# Side-chain swaps in a minibinder against a CopG-family protein

The target is a ribbon-helix-helix protein of the CopG family from Sphingomonas.

Target sequence: MEVGLKNSTQTSLRFDPELYARVERFAASQQRTIADVVRSACEQYLLGQKLLHDSDIRLRRVCEYGQLALDAIIQENHPEFREGILLELNSRMERFHGAR

Its binding site is a largely helical, nonpolar surface, dotted with polar and charged side chains and ending in the C-terminal tail. The binder is a 78-residue miniprotein that meets it mainly through helices 1, 2 and 4.

Starting design: SIPELFKALISFAMDAGRPDAAFSTALFFVAFAEVGGDKKALQQALDSLKSILKAIEDDDDLEDLKESIRAAIEEVES

In silico complex, binder last:
């Protein structure tokens, strides 16, 4: 079945000839059209990017929680240092990470 | 100990594919060591910075981060 004739978008792509030949051989080996293989590859790529993004958000939250836990431990064990540490950290973060 | 907690969090961030978070944590470690006047902890923090840099040195997409880490190492060593 052709993909989405009523609601599909058509675009044109130029391939590196060597890459195209590899896609052609693979599609033939699977008894599939080149178009089917390309569409499947795009779907798989987008799913992978979504999974990486979702994992990245989750891990960022864990790393942030770890830093908060360290700050709480510092507050309990070295309260006299805490403000100085945070000031120094903020200064270094500005110098080496910038506004970016 | 607090230094071991810093190193564990840095390692976790690297294993999670977040060298940016590892770098932030290493800067926190430097600040802790410097304010506390703990020369052993400062060397450990410096070693952590160098380890992060080495782990990502072949990643061409992270050049800005690598430069920031190099600058931080140079400042600590000066």
């Amino acid at each position: 079945m052709e993909v989405g004739l009523k609601n599909s978008t058509q675009t044109s792509l130029r391939f590196d000839p060597e890459l195209y030949a590899r896609v052609e051989r693979f599609a033939a080996s699977q008894q599939r059209t080149i178009a089917d293989v390309v569409r499947s590859a795009c779907e798989q790529y987008l799913l992978g990017q979504k999974l990486l993004h979702d994992s990245d958000i989750r891990l960022r939250r864990v790393c942030e929680y770890g830093q908060l836990a360290l700050d709480a431990i510092i507050q309990e064990n070295h309260p006299e240092f805490r403000e100085g540490i945070l000031l120094e950290l903020n200064s270094r973060m500005e110098r080496f990470h910038g506004a970016r | 100990s607090i230094p071991e907690l810093f190193k564990a969090l840095i390692s976790f961030a690297m294993d999670a594919g977040r060298p940016d978070a590892a770098f932030s944590t290493a800067l926190f470690f430097v600040a802790f060591a410097e304010v506390g006047g703990d020369k052993k902890a400062l060397q450990q923090a410096l070693d952590s910075l160098k380890s992060i840099l080495k782990a990502i040195e072949d990643d061409d997409d992270l050049e800005d981060l690598k430069e920031s880490i190099r600058a931080a190492i140079e400042e600590v060593e000066s």

Binder helix 1 lies along the target from Leu59 to Ile73, helix 2 spans that helix and the one carrying Ile85 and Leu89, and helix 4 meets the target's Phe96. Each round makes one swap in the running best and is compared with it. However plausible they seem, all structures and binding effects here are computed, not measured.

## Round 1: Ala13→Met

Ala13, in binder helix 1, only grazes the target's Cys63. With methionine there, the design is expected to be a much stronger binder. Met13 packs against both Cys63 and Gln67 of the target, and nearby the binder's Phe6 gains contact with target Ile74. The long, flexible side chain probably fills space that alanine leaves empty. This variant becomes the running best.

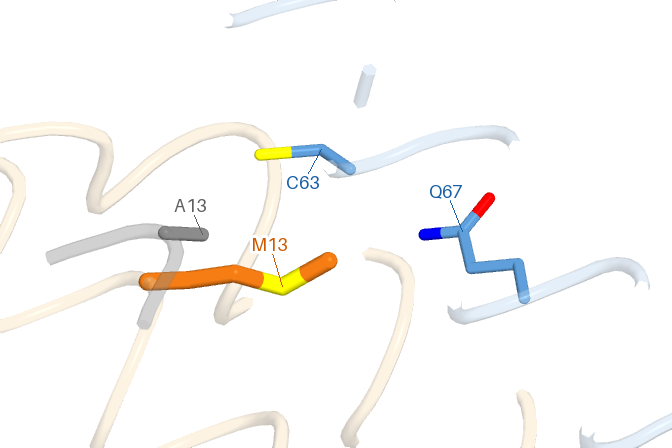
Ala13→Met beside target Cys63 and Gln67, with the old side chain in gray, the new one in orange and target residues in blue. Throughout, dashed lines are the polar contacts of just the one model drawn; the description keeps to bonds found in a majority of the models.

## Round 2: Phe6→Asp

The ring of Phe6, in binder helix 1, rests on the target's Leu70 and Ile74. Swapping it for aspartate is expected to hurt badly. The variant cannot be placed on the target with confidence, so its contacts are unknown. A short, charged side chain is presumably poor cover for two hydrophobic residues.

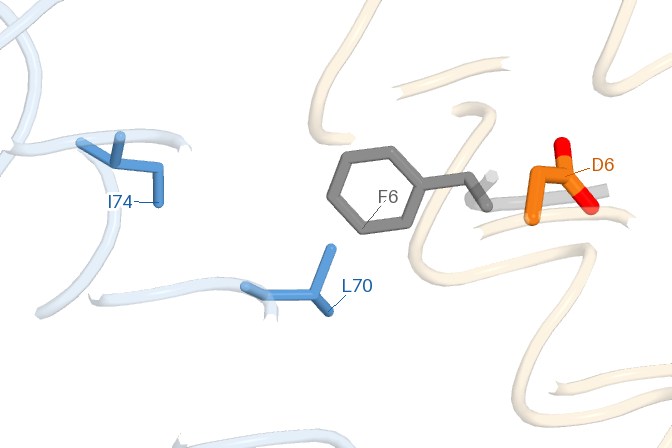
Phe6→Asp with target Leu70 and Ile74.

## Round 3: Leu5→Val

Next door in helix 1, Leu5 makes only light contact with target Leu70 and Ile73. The valine variant is a far poorer predicted binder, and no reliable model of its complex emerges. Valine is shorter and less favorable in helices, so it may unsettle the binder's own packing.

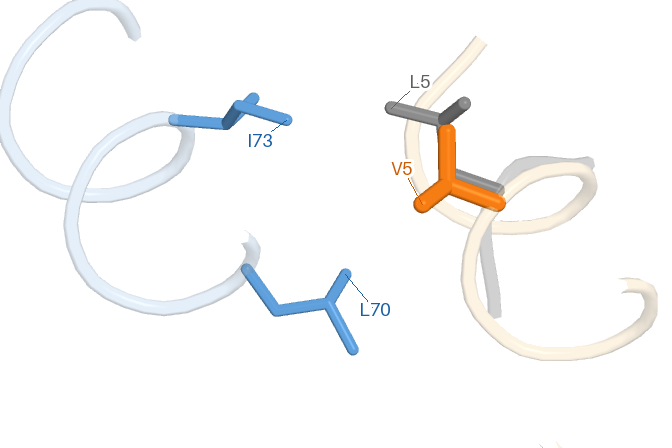
Leu5→Val near target Leu70 and Ile73.

## Round 4: Phe6→Val

This swap puts a small hydrophobic residue in place of the binder ring that covers target Leu70 and Ile74. The result is expected to be a much weaker binder, and its position on the target is uncertain. Since both valine and aspartate fare badly, the position probably needs bulk and reach as well as nonpolar character.

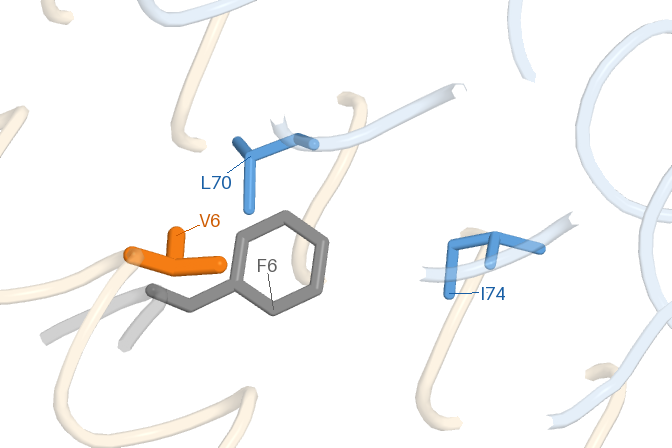
Phe6→Val with target Leu70 and Ile74.

## Round 5: Leu5→Tyr

An aromatic side chain replaces the binder's Leu5, which brushes target Leu70 and Ile73. The change is expected to hurt a great deal. Tyr5 does pack against target Ile73, and binder Ser24 gains a hydrogen bond to target His97, so the contacts do not explain the loss. The ring may fit poorly in a space suited to leucine.

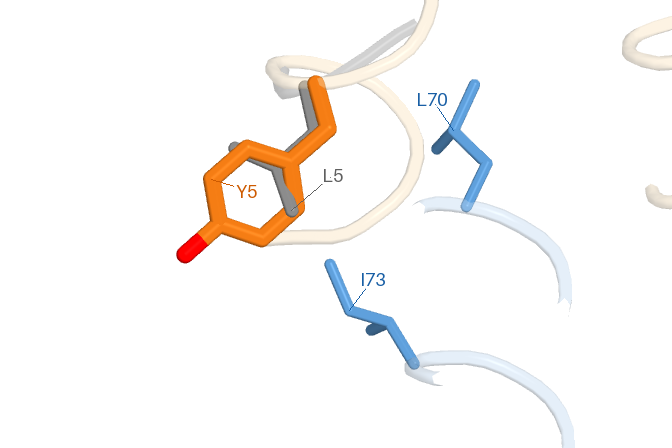
Leu5→Tyr near target Leu70 and Ile73.

## Round 6: Val35→Ser

In binder helix 2, Val35 nestles against the target's Phe81, Gly84 and Ile85. Serine makes the design a far poorer predicted binder, with no dependable bound arrangement. The target's glycine likely leaves a shallow, nonpolar hollow that suits valine's methyl groups better than a hydroxyl.

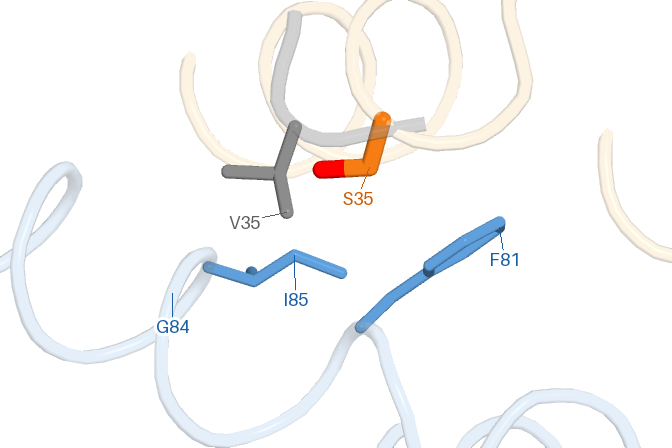
Val35→Ser with target Phe81, Gly84 and Ile85.

## Round 7: Ala71→Met

Ala71 is one of several residues in binder helix 4 that touch the target's Phe96. Lengthening it to methionine is expected to hurt. Met71 still meets that ring but finds no new partner, which suggests that alanine already fills the available room.

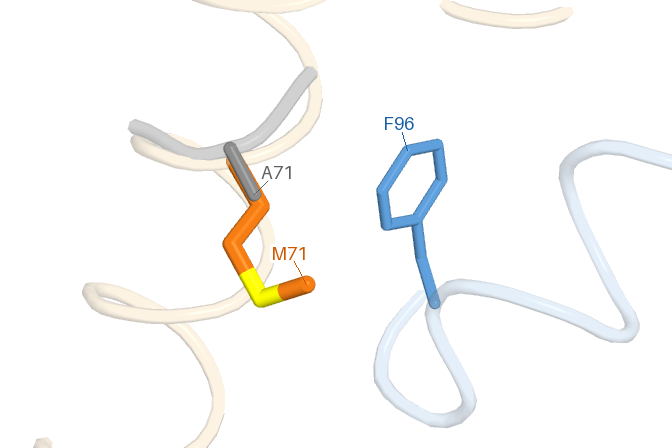
Ala71→Met beside target Phe96.

## Round 8: Asp64→Gly

Asp64, also in binder helix 4, has no lasting contact with the target. The glycine variant is expected to be a much weaker binder. Gly64 has no steady partner either, so interface contacts offer no explanation. Glycine's flexibility may destabilize the helix that faces target Phe96.

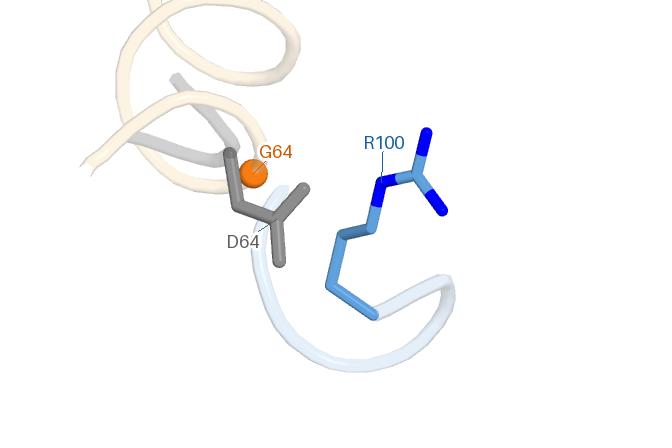
Asp64→Gly, shown with target Arg100.

## Round 9: Phe23→His

Phe23, in binder helix 2, lies against Phe96 and Ala99 in the target's tail. Histidine is expected to leave binding about the same. His23 hydrogen-bonds to the backbone of target Phe96 and packs against His97, while binder Ser68 loses its packing with Phe96. The gains and losses may roughly cancel, and the running best keeps Phe23.

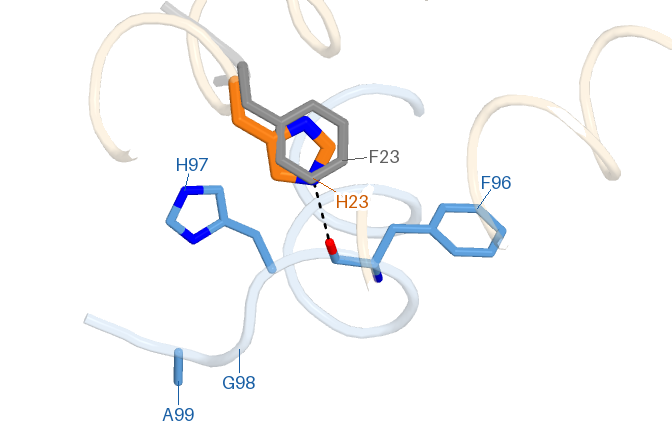
Phe23→His with target Phe96, His97, Gly98 and Ala99.

## Round 10: Leu5→Ile

Here the binder's Leu5, in glancing contact with target Leu70 and Ile73, gives way to its isomer. The design is a much poorer predicted binder. Ile5 packs against target Leu70, as binder Phe28 now does, so the contacts do not account for the drop. With valine, tyrosine and isoleucine all costly, leucine's particular shape probably matters, perhaps within the binder's fold.

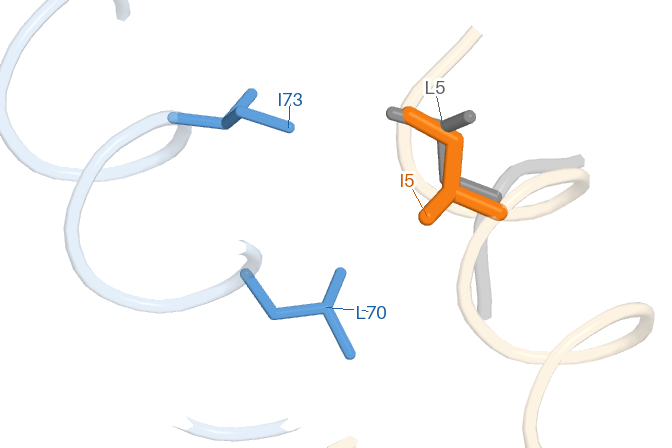
Leu5→Ile near target Leu70 and Ile73.

## Round 11: Thr25→Gln

Thr25, in binder helix 2, forms a hydrogen bond with the target's Gln67. Glutamine here is expected to hurt severely, and the modelled complex is too uncertain to show contacts. Although glutamine can also form hydrogen bonds, it is probably too long for this spot in the middle of the interface.

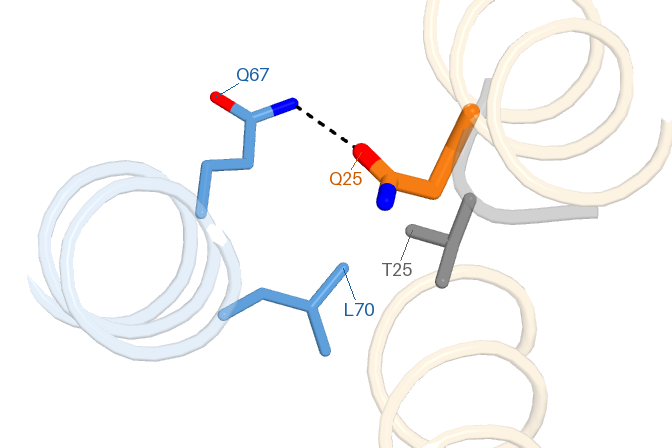
Thr25→Gln with target Gln67 and Leu70.

## Round 12: Ala21→Tyr

Near the start of binder helix 2, Ala21 touches only the target's Cys63. The tyrosine variant is a far better predicted binder. Tyr21 keeps that contact, extends to target Arg60, Glu64 and Arg100, and hydrogen-bonds to Glu64. It seems to suit this charged patch because its ring can lie along the side chains' nonpolar stems while its hydroxyl finds a polar partner. Tyr21 joins Met13 in the running best.

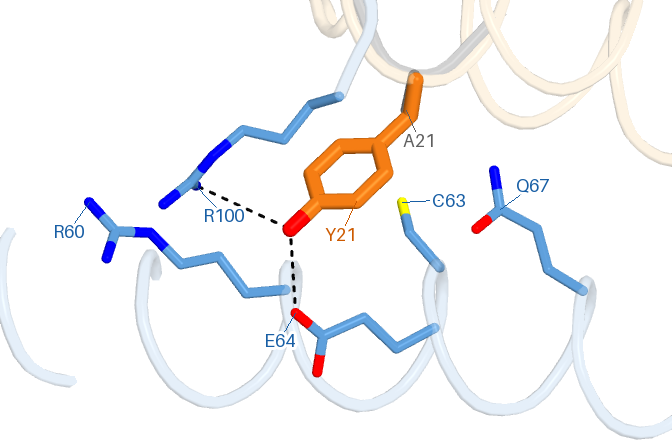
Ala21→Tyr among target Arg60, Cys63, Glu64, Gln67 and Arg100.

## Round 13: Asp20→Met

In the new running best, Asp20 of helix 2 packs against target Arg100, and their backbones share a hydrogen bond. With methionine, the design is expected to be a weaker binder. Met20 holds no steady contact with the target. Aspartate's negative charge may help keep the terminal arginine close enough for the backbones to pair.

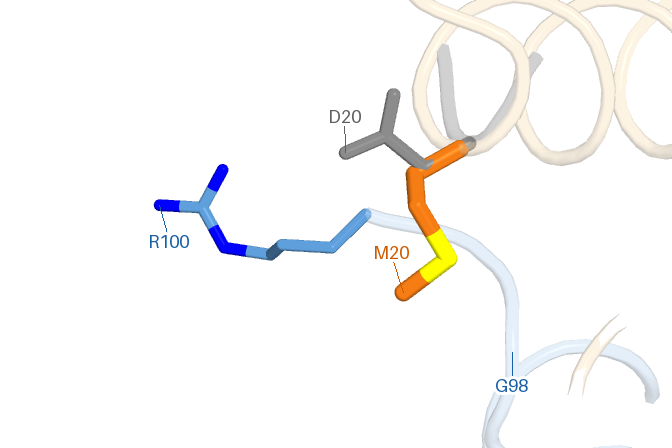
Asp20→Met with target Gly98 and Arg100.

## Round 14: Ser68→His

Ser68, in binder helix 4, touches target Phe96 and hydrogen-bonds to the backbone of His97. The swap to histidine is expected to hurt. His68 still touches Phe96 and bonds to that residue's backbone instead, while binder Asp20, Tyr21 and Ser24 each lose a contact with target Arg100. The larger side chain likely nudges the tail out of place.

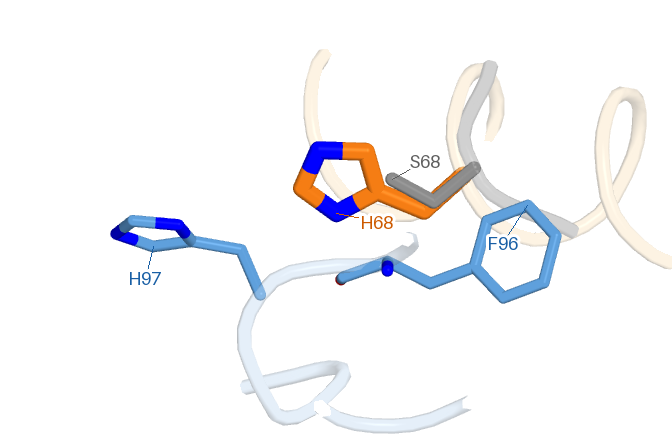
Ser68→His beside target Phe96 and His97.

## Round 15: Phe28→His

From binder helix 2, Phe28 bridges two target helices, touching Leu70, Asp71, Ile74, Ile85 and Leu89. Histidine yields a poorer predicted binder. Of those partners His28 retains only Leu89, and binder Tyr21 loses its hold on target Glu64. A smaller, more polar ring apparently cannot fill this mostly hydrophobic pocket.

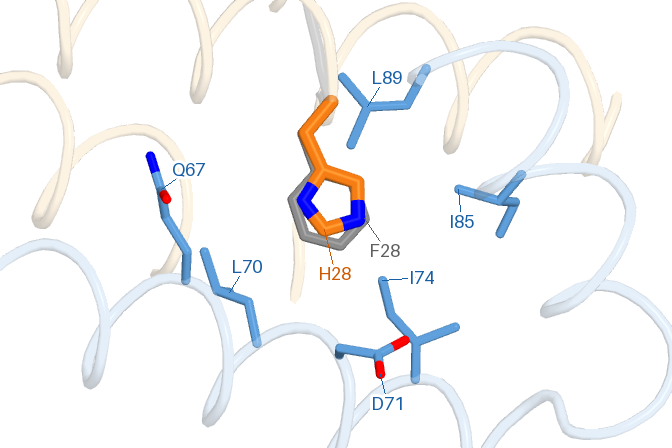
Phe28→His among target Gln67, Leu70, Asp71, Ile74, Ile85 and Leu89.

## Round 16: Glu34→Arg

Glu34, in binder helix 2, forms a salt bridge with target Arg92 but also sits near the negative charge of target Glu88. Reversing its charge is expected to hurt. Arg34 lies close to Arg92 and makes no bridge to Glu88, and binder Asp20 lets go of target Arg100. Turning an attraction into a repulsion is the likely cost.

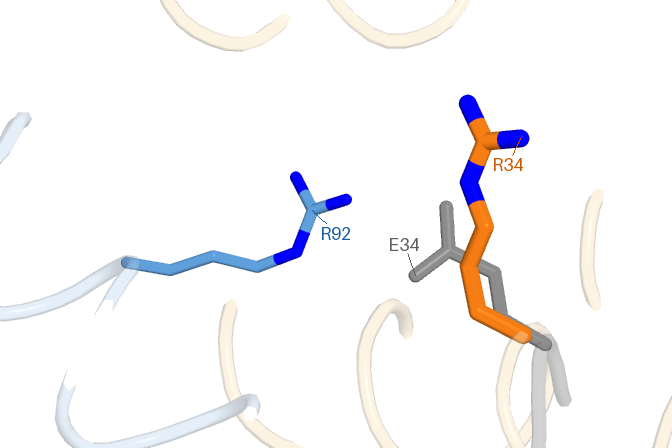
Glu34→Arg beside target Arg92.

## Round 17: Ala72→Glu

The methyl group of Ala72, in binder helix 4, sits against target Phe96. The glutamate variant is expected to be a weaker binder. Glu72 keeps that contact and even adds salt bridges to target Arg92 and Arg95, but binder Asp20 loses its backbone bond to target Arg100. The new bridges may add little because binder Glu75 already pairs with Arg92 and Arg95, while the extra bulk may disturb the tail.

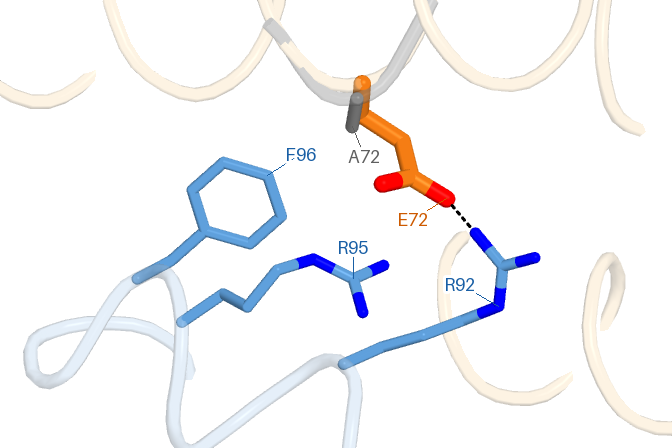
Ala72→Glu with target Arg92, Arg95 and Phe96.

## Round 18: Ala31→Asn

Ala31, in binder helix 2, tucks against the target's Ile85, Glu88 and Leu89. Asparagine gives a far poorer predicted binder, for which no trustworthy complex is found. The helices probably approach too closely here to admit a larger, polar side chain.

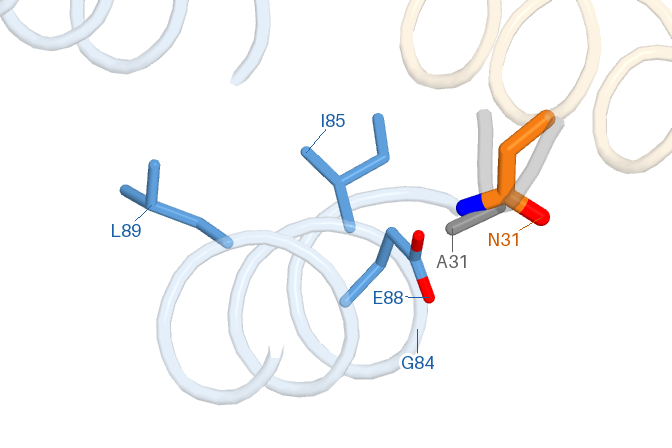
Ala31→Asn with target Gly84, Ile85, Glu88 and Leu89.

## The final design

The best design overall comes from round 12 and carries Ala13→Met and Ala21→Tyr. It is expected to be a much stronger binder than the starting design, and its interface is predicted with confidence.

Final sequence: SIPELFKALISFMMDAGRPDYAFSTALFFVAFAEVGGDKKALQQALDSLKSILKAIEDDDDLEDLKESIRAAIEEVES

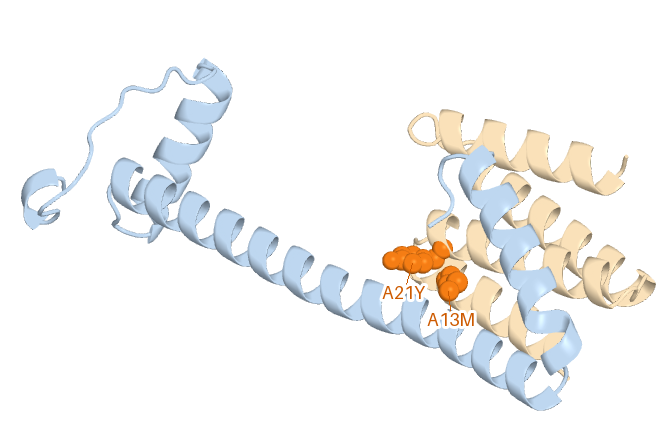
The final complex, with the target in pale blue, the binder in pale orange and the side chains of Met13 and Tyr21 as orange spheres.

## What this target wants from a binder

The predictions favor a hydrophobic core with well-matched side chains: phenylalanine at binder positions 6 and 28 over target Leu70 and Ile74, and alanine at 31 and valine at 35 against target Ile85. Around target Cys63 there is room for more, namely a long nonpolar residue at binder position 13 and a hydrogen-bonding aromatic at 21.

Among polar contacts, they favor binder Thr25 at target Gln67, binder Glu34 at target Arg92 and binder Asp20 at target Arg100. Facing target Phe96, binder positions 68, 71 and 72 do better with small residues, while position 23 accepts either phenylalanine or histidine.

The predictions argue against putting smaller or polar residues in the hydrophobic core, crowding the tail, or placing a positive charge beside target Arg92. They also favor keeping leucine at binder position 5 and avoiding glycine at 64, even though neither position has much contact with the target.